# Design review: a minibinder for an N-acetylmuramidase domain

The target is an N-acetylmuramidase domain-containing protein from Cytophagales, and the sequence used may be a single domain of it. The binder is a helical miniprotein of 64 residues.

Target: MPTSLTLADYQQAAKNLRTEVAVIKAVTEVESGGQGFLPNGRVVIRFEPHLFHRYTQGQFDASHPQISFKNLRAGYPTGVLHSWQLYDEAKALNLQAARMATSFGLFQILGSNWPDCGCKSLSEFITRMSRSEAEQLNLFCNLITNWGLDDELREHQWARFARMYNGKDFKLMKYDIKLSNAYKKFSS

Starting design: RRARRRIRYAFADGDEARFRRLLEENGVSDELYRLLVGAFRAFEEDGDPDASATFLRLVRRVRR

Structure prediction before any mutation:
């Protein structure tokens, strides 16, 4: 069972992003629910059928409609275990596309973003995501730095960070409010 | 950089007029302008979660 983040892990991430430990704790709580791994030791994932469709150019839409489809709204997995079932099936069809179409770990980083995490390969990204929550946090810090979103975190621009990181409809999930509230909780 | 931050904020705010003005003000190439506006429109119109990542990678190419 991979270990949970320690105070030292939070401190190192805060140093890496030149921000407060409370910011790191807030982002960790809000973006992942606090866990990078399932009890069975598998990494927490979300499989994205529309991305698998995109990365395979629709090759599997007819034969595997539950794992490959163009539209963003229909048939998405309803939980981490469901995502693993679809991801395992997708890997058997096209390993690289399945990995690129899946979000991994504490921060739900999409596999196709592996270069922005400072990894030399998709395989390195997968290995590090599977090793520990500390590795998952380090990949996140690299991504945030390379994307320039560390400025938003340092300046507590929660809505702008959430819109860029979580997507246009971040207000439906209240990510900005959740980040603000979590930050207040951890900074007191 | 300050230019990238202002462009990023206009993108995040959904302010297309300001976004375009900032790109022109910073002298981005025609190709980069087209790509950045394309990402803006994909994000605002289609709700594509990949559009923000695409934008963030592209905006790093704005130097001034």
């Amino acid at each position: 069972m991979p270990t949970s983040l320690t105070l030292a892990d939070y401190q190192q991430a805060a140093k890496n992003l030149r921000t407060e430990v409370a910011v790191i704790k807030a982002v960790t709580e809000v973006e992942s629910g606090g866990q990078g791994f399932l009890p069975n030791g598998r990494v927490v994932i979300r499989f994205e059928p529309h991305l698998f469709h995109r990365y395979t150019q629709g090759q599997f839409d007819a034969s595997h409609p539950q794992i490959s489809f163009k539209n963003l709204r229909a048939g998405y997995p309803t939980g981490v275990l469901h995502s693993w079932q679809l991801y395992d099936e997708a890997k058997a069809l096209n390993l690289q596309a399945a990995r690129m179409a899946t979000s991994f770990g504490l921060f739900q980083i999409l596999g196709s973003n592996w270069p922005d995490c400072g990894c030399k390969s998709l395989s390195e990204f997968i290995t590090r995501m599977s090793r520990s929550e500390a590795e998952q946090l380090n990949l996140f810090c690299n991504l945030i730095t390379n994307w320039g979103l560390d400025d938003e975190l340092r300046e507590h621009q929660w809505a702008r960070f959430a819109r860029m990181y979580n997507g246009k409809d971040f207000k439906l999930m209240k990510y900005d409010i959740k980040l603000s509230n979590a930050y207040k909780k951890f900074s007191s | 950089r300050r230019a990238r931050r202002r462009i990023r904020y206009a993108f995040a705010d959904g302010d297309e007029a300001r976004f375009r003005r900032l790109l022109e003000e910073n002298g981005v190439s025609d190709e980069l302008y087209r790509l950045l506006v394309g990402a803006f429109r994909a994000f605002e119109e289609d709700g594509d979660p990949d559009a923000s990542a695409t934008f963030l990678r592209l905006v790093r190419r704005v130097r001034r």

The site is mostly helical. Target residues W147, L149 and M164 form a hydrophobic patch, accompanied by acidic D116, D151 and E152, basic R160 and R163, and a helical stretch from H50 to Y55. From here on, residues numbered above 64 belong to the target, and lower numbers belong to the binder unless marked otherwise.

All structures and outcomes here are computed predictions, and none has been checked by experiment. Each round applies its swaps to the best design so far.

## Binder helix 4 and its polar partners

Round 1 swaps F to Q at position 11 and R to S at position 57. In the starting design, F11 on helix 1 rests against M164, while R57 on helix 4 hydrogen-bonds to N113 and lies against D116, forming a salt bridge. The variant is predicted to bind far less avidly than the starting design, and both swaps are dropped. It yields no reliable bound arrangement. Losing a hydrophobic contact and losing a charge pair are both plausible causes.

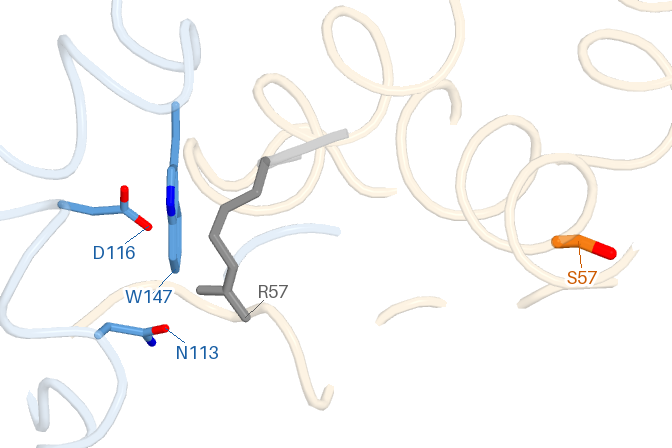
R to S at position 57, overlaid on the earlier design's pose, with the old side chain gray, the new one orange and target residues N113, D116 and W147 blue. Dashes in these pictures mark polar contacts in a single prediction; the text goes by what most predictions agree on, which may be fewer bonds.

Round 2 swaps R to M at position 1 and D to E at position 50. R1 has no lasting contact with the target, and D50 forms a salt bridge with target R54. For this pair, predicted binding is higher, and the variant becomes the best design so far. M1 stays off the interface. E50 keeps the salt bridge, lies against target L51 and Y55, and hydrogen-bonds to that tyrosine. The extra methylene probably supplies the necessary reach, although the two swaps are not tested separately.

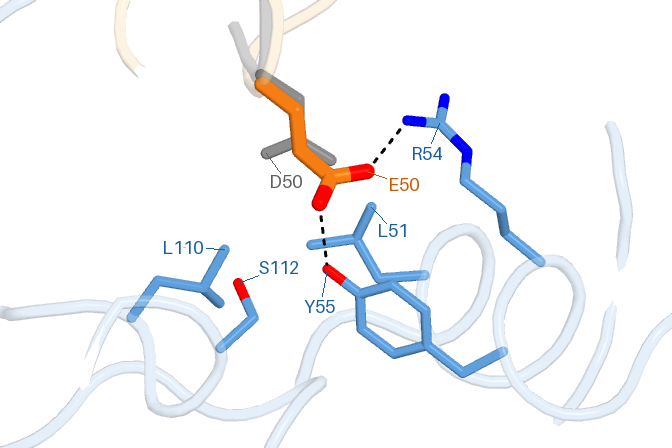
D to E at position 50, with target L51, R54 and Y55.

## The acidic patches at target D116, D151 and E152

Round 3 swaps R to K at position 8 and R to Y at position 57. R8 hydrogen-bonds to the G148 backbone and pairs with D151 and E152, while R57 holds N113 and D116. The variant is expected to show much weaker binding than the best design so far and is set aside. K8 preserves the arginine's contacts, but Y57 no longer engages the target, which makes position 57 the likelier cause. Elsewhere, R5 and Y9 gain polar contacts, while A12, D48 and E50 lose links to target R163, R54 and L51, respectively.

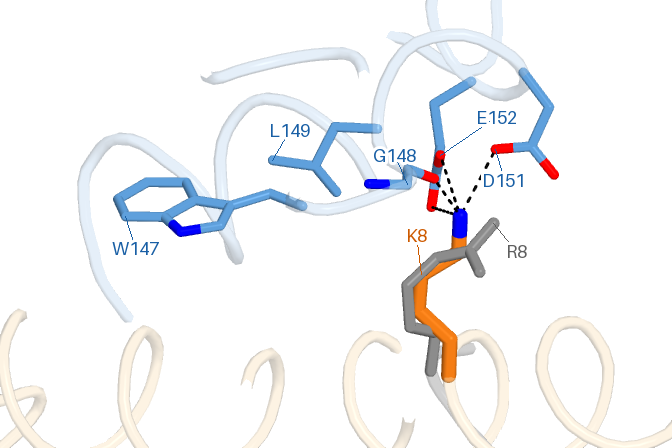
R to K at position 8, with target G148, D151 and E152.

Round 4 swaps F to I at position 11 and R to K at position 57, replacing the ring on M164 and the arginine at N113 and D116. This variant is predicted to bind far less avidly and is not kept. I11 still touches M164 and K57 still pairs with D116, but the N113 hydrogen bond is gone. A12 also loses its backbone bond to R163, and F43 shifts from G167 and K168 toward M164. Positive charge alone may be insufficient at position 57, where arginine's broad guanidinium group can serve both partners, though the branched isoleucine could also be responsible.

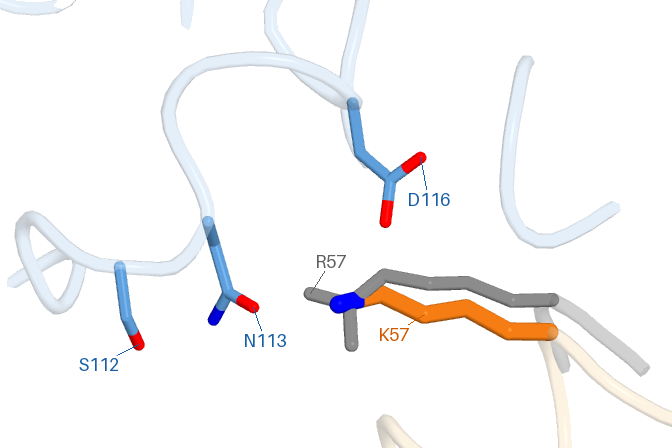
R to K at position 57, with target S112, N113 and D116.

Round 5 swaps R to N at position 8 and R to Q at position 60. R8 engages G148, D151 and E152, whereas R60 only grazes N146 in this model. For these swaps, computed binding is much lower, and neither is carried forward. N8 merely brushes G148, Q60 brushes N146 and W147, and R5 loses its salt bridge to D151. A short, neutral amide seems to leave the acidic patch without a partner, although position 60 may share the blame.

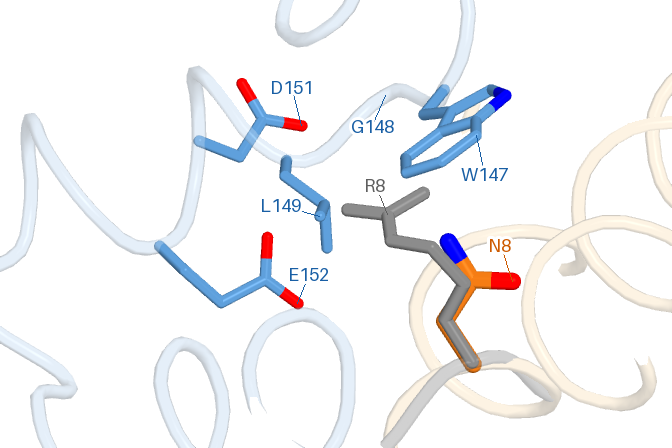
R to N at position 8, with target G148, D151 and E152.

## Target M164 and the binder positions outside the interface

Round 6 swaps S to A at position 52 and T to I at position 54. S52 sits against M164 and hydrogen-bonds to its backbone, while T54 makes no consistent contact. The variant is expected to show stronger binding than the best design so far, and both swaps are kept. A52 touches M164 only lightly, and I54 remains off the target. P49 now meets target H50, and E44 loses its backbone bond to K168. These contacts do not readily explain the gain. Alanine's preference for helices, or its nonpolar character beside methionine, may help.

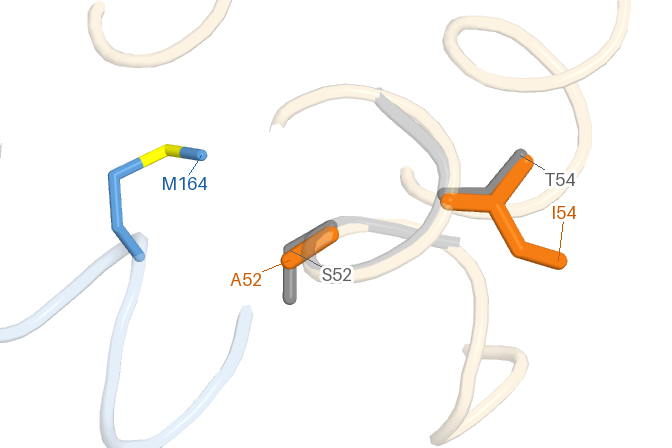
S to A at position 52 and T to I at position 54, with target M164.

Round 7 swaps I to L at position 7, in helix 1, and R to A at position 34, in helix 3. Neither original residue has a regular partner on the target. The variant is predicted to bind about as well as the best design so far, which stays in place. The new side chains also miss the target, and contacts elsewhere shift only a little, so both positions appear to tolerate these swaps.

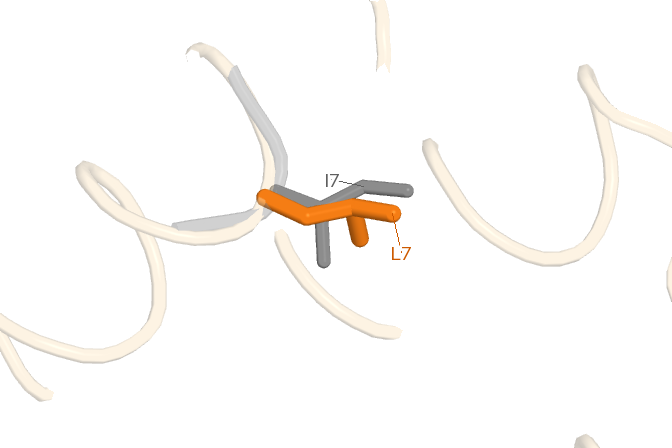
I to L at position 7, with no target residue near enough to draw.

Round 8 swaps E to R at position 16 and L to A at position 22, both in helix 2 and without stable target contacts. For this pair, modelled binding is higher, and the variant becomes the best design so far. Neither new residue engages the target. Y9 gains contact with Q157, R8 no longer lies against E152 but keeps the salt bridge, and R18 approaches the like-charged R160. A small adjustment in helix packing is possible, but the contacts leave the gain unexplained.

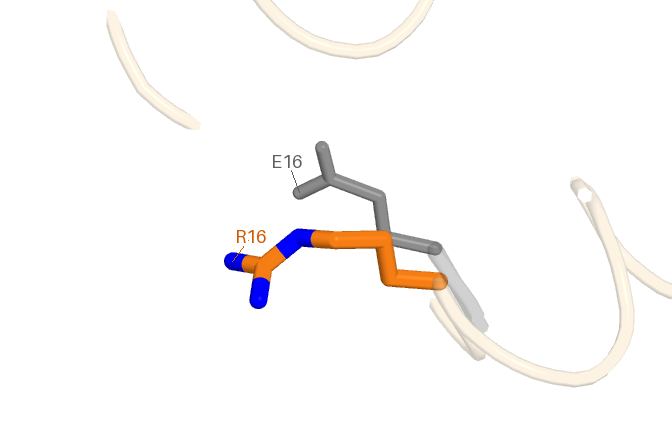
E to R at position 16, with no target residue near enough to draw.

## Around target R160 and W147

Round 9 swaps D to N at position 13 and R to L at position 57. D13 forms a salt bridge with R160, and R57 links to N113 and D116. The variant is expected to show much weaker binding and is discarded. Its placement on the target is too uncertain to read contacts from. Each swap removes the binder's half of a salt bridge, so either could account for the loss.

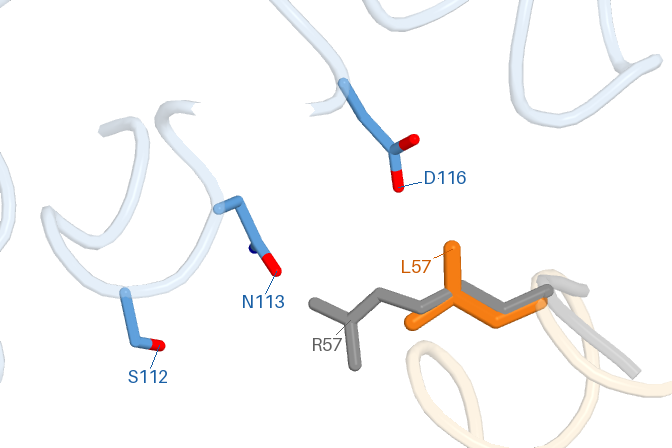
R to L at position 57, with target S112, N113 and D116.

Round 10 swaps Y to A at position 9 and A to E at position 52. Y9 lies across E152, Q157 and R160, and A52 rests on M164. The variant is predicted to bind far less avidly than the best design so far and is not kept. No dependable complex emerges. Alanine probably leaves a gap where the ring was, and glutamate may force bulk and charge against the methionine.

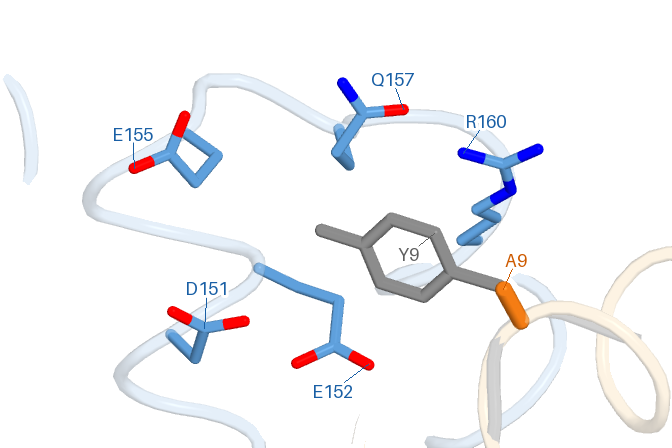
Y to A at position 9, overlaid on the earlier design's pose, with target E152, Q157 and R160.

Round 11 swaps D to P at position 30, in helix 3, and I to T at position 54, restoring the original threonine. Neither D30 nor I54 holds a target contact. For these swaps, predicted binding is steady, and the best design so far is unchanged. P30 and T54 likewise stay clear of the target. This suggests that A52 mattered more than I54 in round 6, although the accompanying proline prevents a clean comparison.

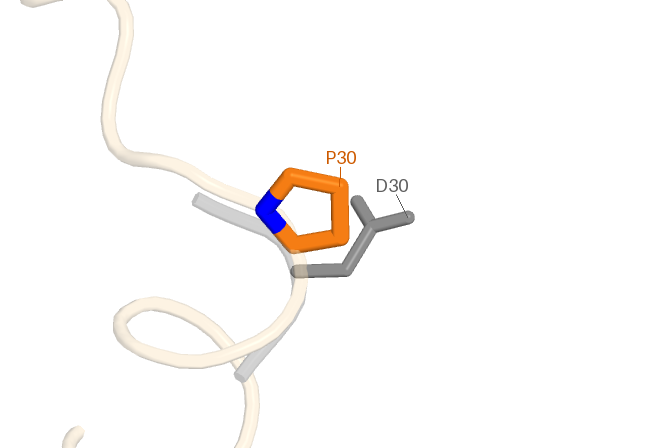
D to P at position 30, with no target residue near enough to draw.

Round 12 swaps R to E at position 18 and A to S at position 53. R18 sits near the similarly charged R160, and A53 lies against W147. The variant is expected to show weaker binding and is dropped. E18 finds no partner, S53 still touches W147, and the contacts of R5 with E155 and Y9 with Q157 disappear. Any relief of charge repulsion seems to be outweighed, perhaps by a polar hydroxyl against the indole ring or by a shift in helix 1.

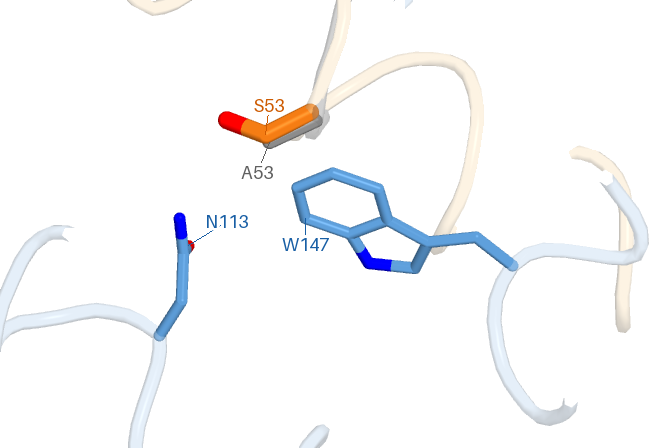
A to S at position 53, with target N113 and W147.

## The target helix from H50 to Y55 and the wider interface

Round 13 swaps R to N at position 8 and E to L at position 50. R8 engages G148, D151 and E152, and E50 contacts target L51, R54 and Y55. The variant is predicted to bind far less avidly and is set aside. It cannot be placed on the target with confidence. Removing charge pairs from separate parts of the interface is the likely reason, and leucine also has no group to hydrogen-bond with the tyrosine.

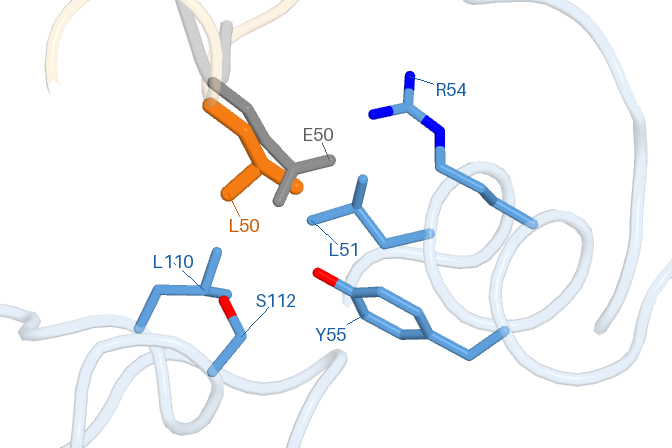
E to L at position 50, with target L51, R54 and Y55.

Round 14 swaps A to G at position 12 and R to L at position 57. A12 nestles against R160 and M164 while its backbone bonds to R163, and R57 holds N113 and D116. For this pair, computed binding is much lower, and neither swap is kept. The bound structure is unreliable. Glycine may loosen helix 1, and leucine cannot make arginine's polar bonds. Every variant lacking R57 has fared much worse, though each also carries a second swap.

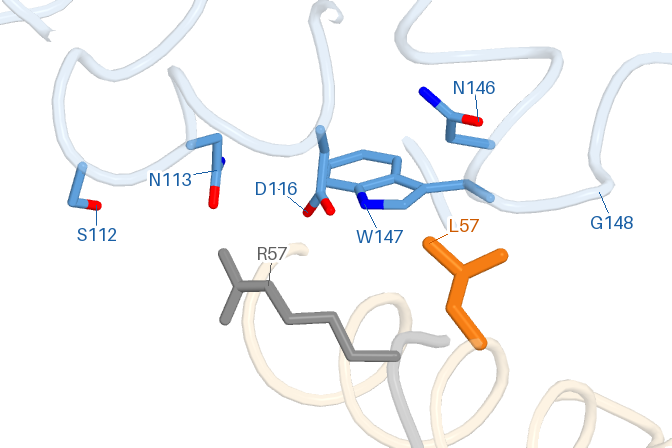
R to L at position 57, overlaid on the earlier design's pose, with target N113, D116 and W147.

Round 15 swaps F to V at position 11 and P to D at position 49. F11 touches M164, and P49, in the loop before helix 4, touches target H50. The variant is expected to show much weaker binding than the best design so far and is discarded. It settles into no trustworthy arrangement. Valine may be too small to replace the ring, and losing proline may make the loop more flexible.

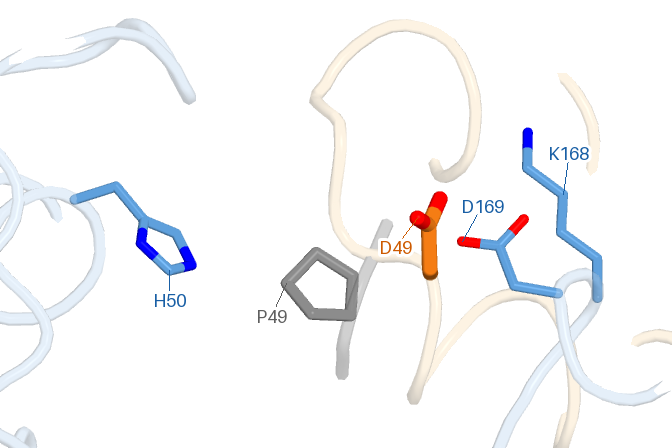
P to D at position 49, with target H50, K168 and D169.

Round 16 swaps E to W at position 50 and R to K at position 60. E50 contacts target L51, R54 and Y55, while R60 here pairs with D116 and hydrogen-bonds to the N146 backbone. The variant is predicted to bind far less avidly and is not kept. W50 lies against target L51 and R54 without glutamate's polar bonds, and K60 retains N146 but loses D116. D48, P49 and A52 lose contacts as well. The missing salt bridges probably matter, and the bulky indole may displace the neighboring loop.

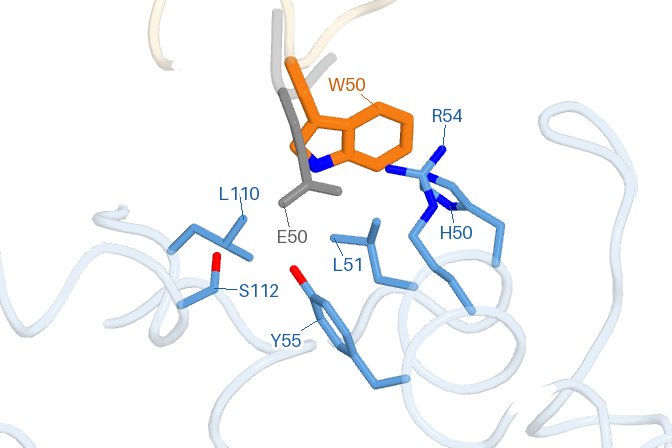
E to W at position 50, with target H50, L51, R54 and Y55.

## The whole interface

The best design overall comes from round 8 and is predicted to bind far more strongly than the start, with a confidently modelled interface. It carries R to M at position 1, E to R at position 16, L to A at position 22, D to E at position 50, S to A at position 52 and T to I at position 54.

Final design: MRARRRIRYAFADGDRARFRRALEENGVSDELYRLLVGAFRAFEEDGDPEAAAIFLRLVRRVRR

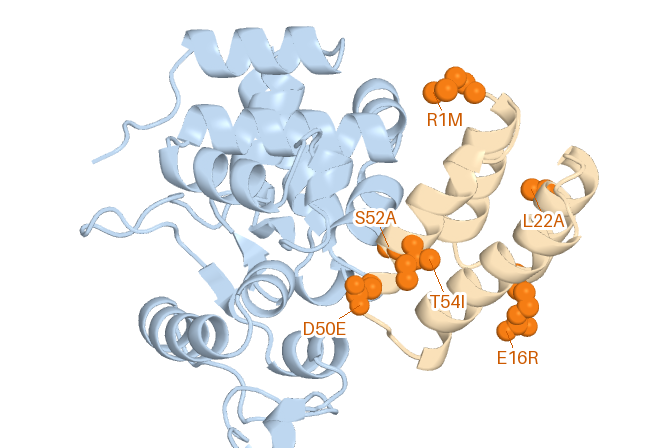
The final complex, with the target pale blue, the binder pale orange and the side chains that differ from the start as orange spheres.

The predictions favor a nonpolar center surrounded by matched charges, although paired swaps make each position's role an inference. In the center, they favor phenylalanine at 11 and small alanines at 12, 52 and 53, against M164 and W147. F43, F55 and L56 add packing, and R5, E44 and D48 add salt bridges, but alternatives at those positions are untested.

Around the center, the predictions favor arginine at 57 for N113 and D116, at 60 for D116 and N146, and at 8 for D151 and E152, where lysine makes similar contacts. They also favor glutamate at 50 to reach target R54 and Y55, aspartate at 13 for R160, tyrosine at 9 and proline at 49. Positions 7, 30, 34 and 54 appear to allow variation. The changes to avoid are replacing R57, even with lysine, neutralizing the salt bridges, shrinking the aromatic residues at 9 and 11, and putting polar or charged side chains against the hydrophobic patch.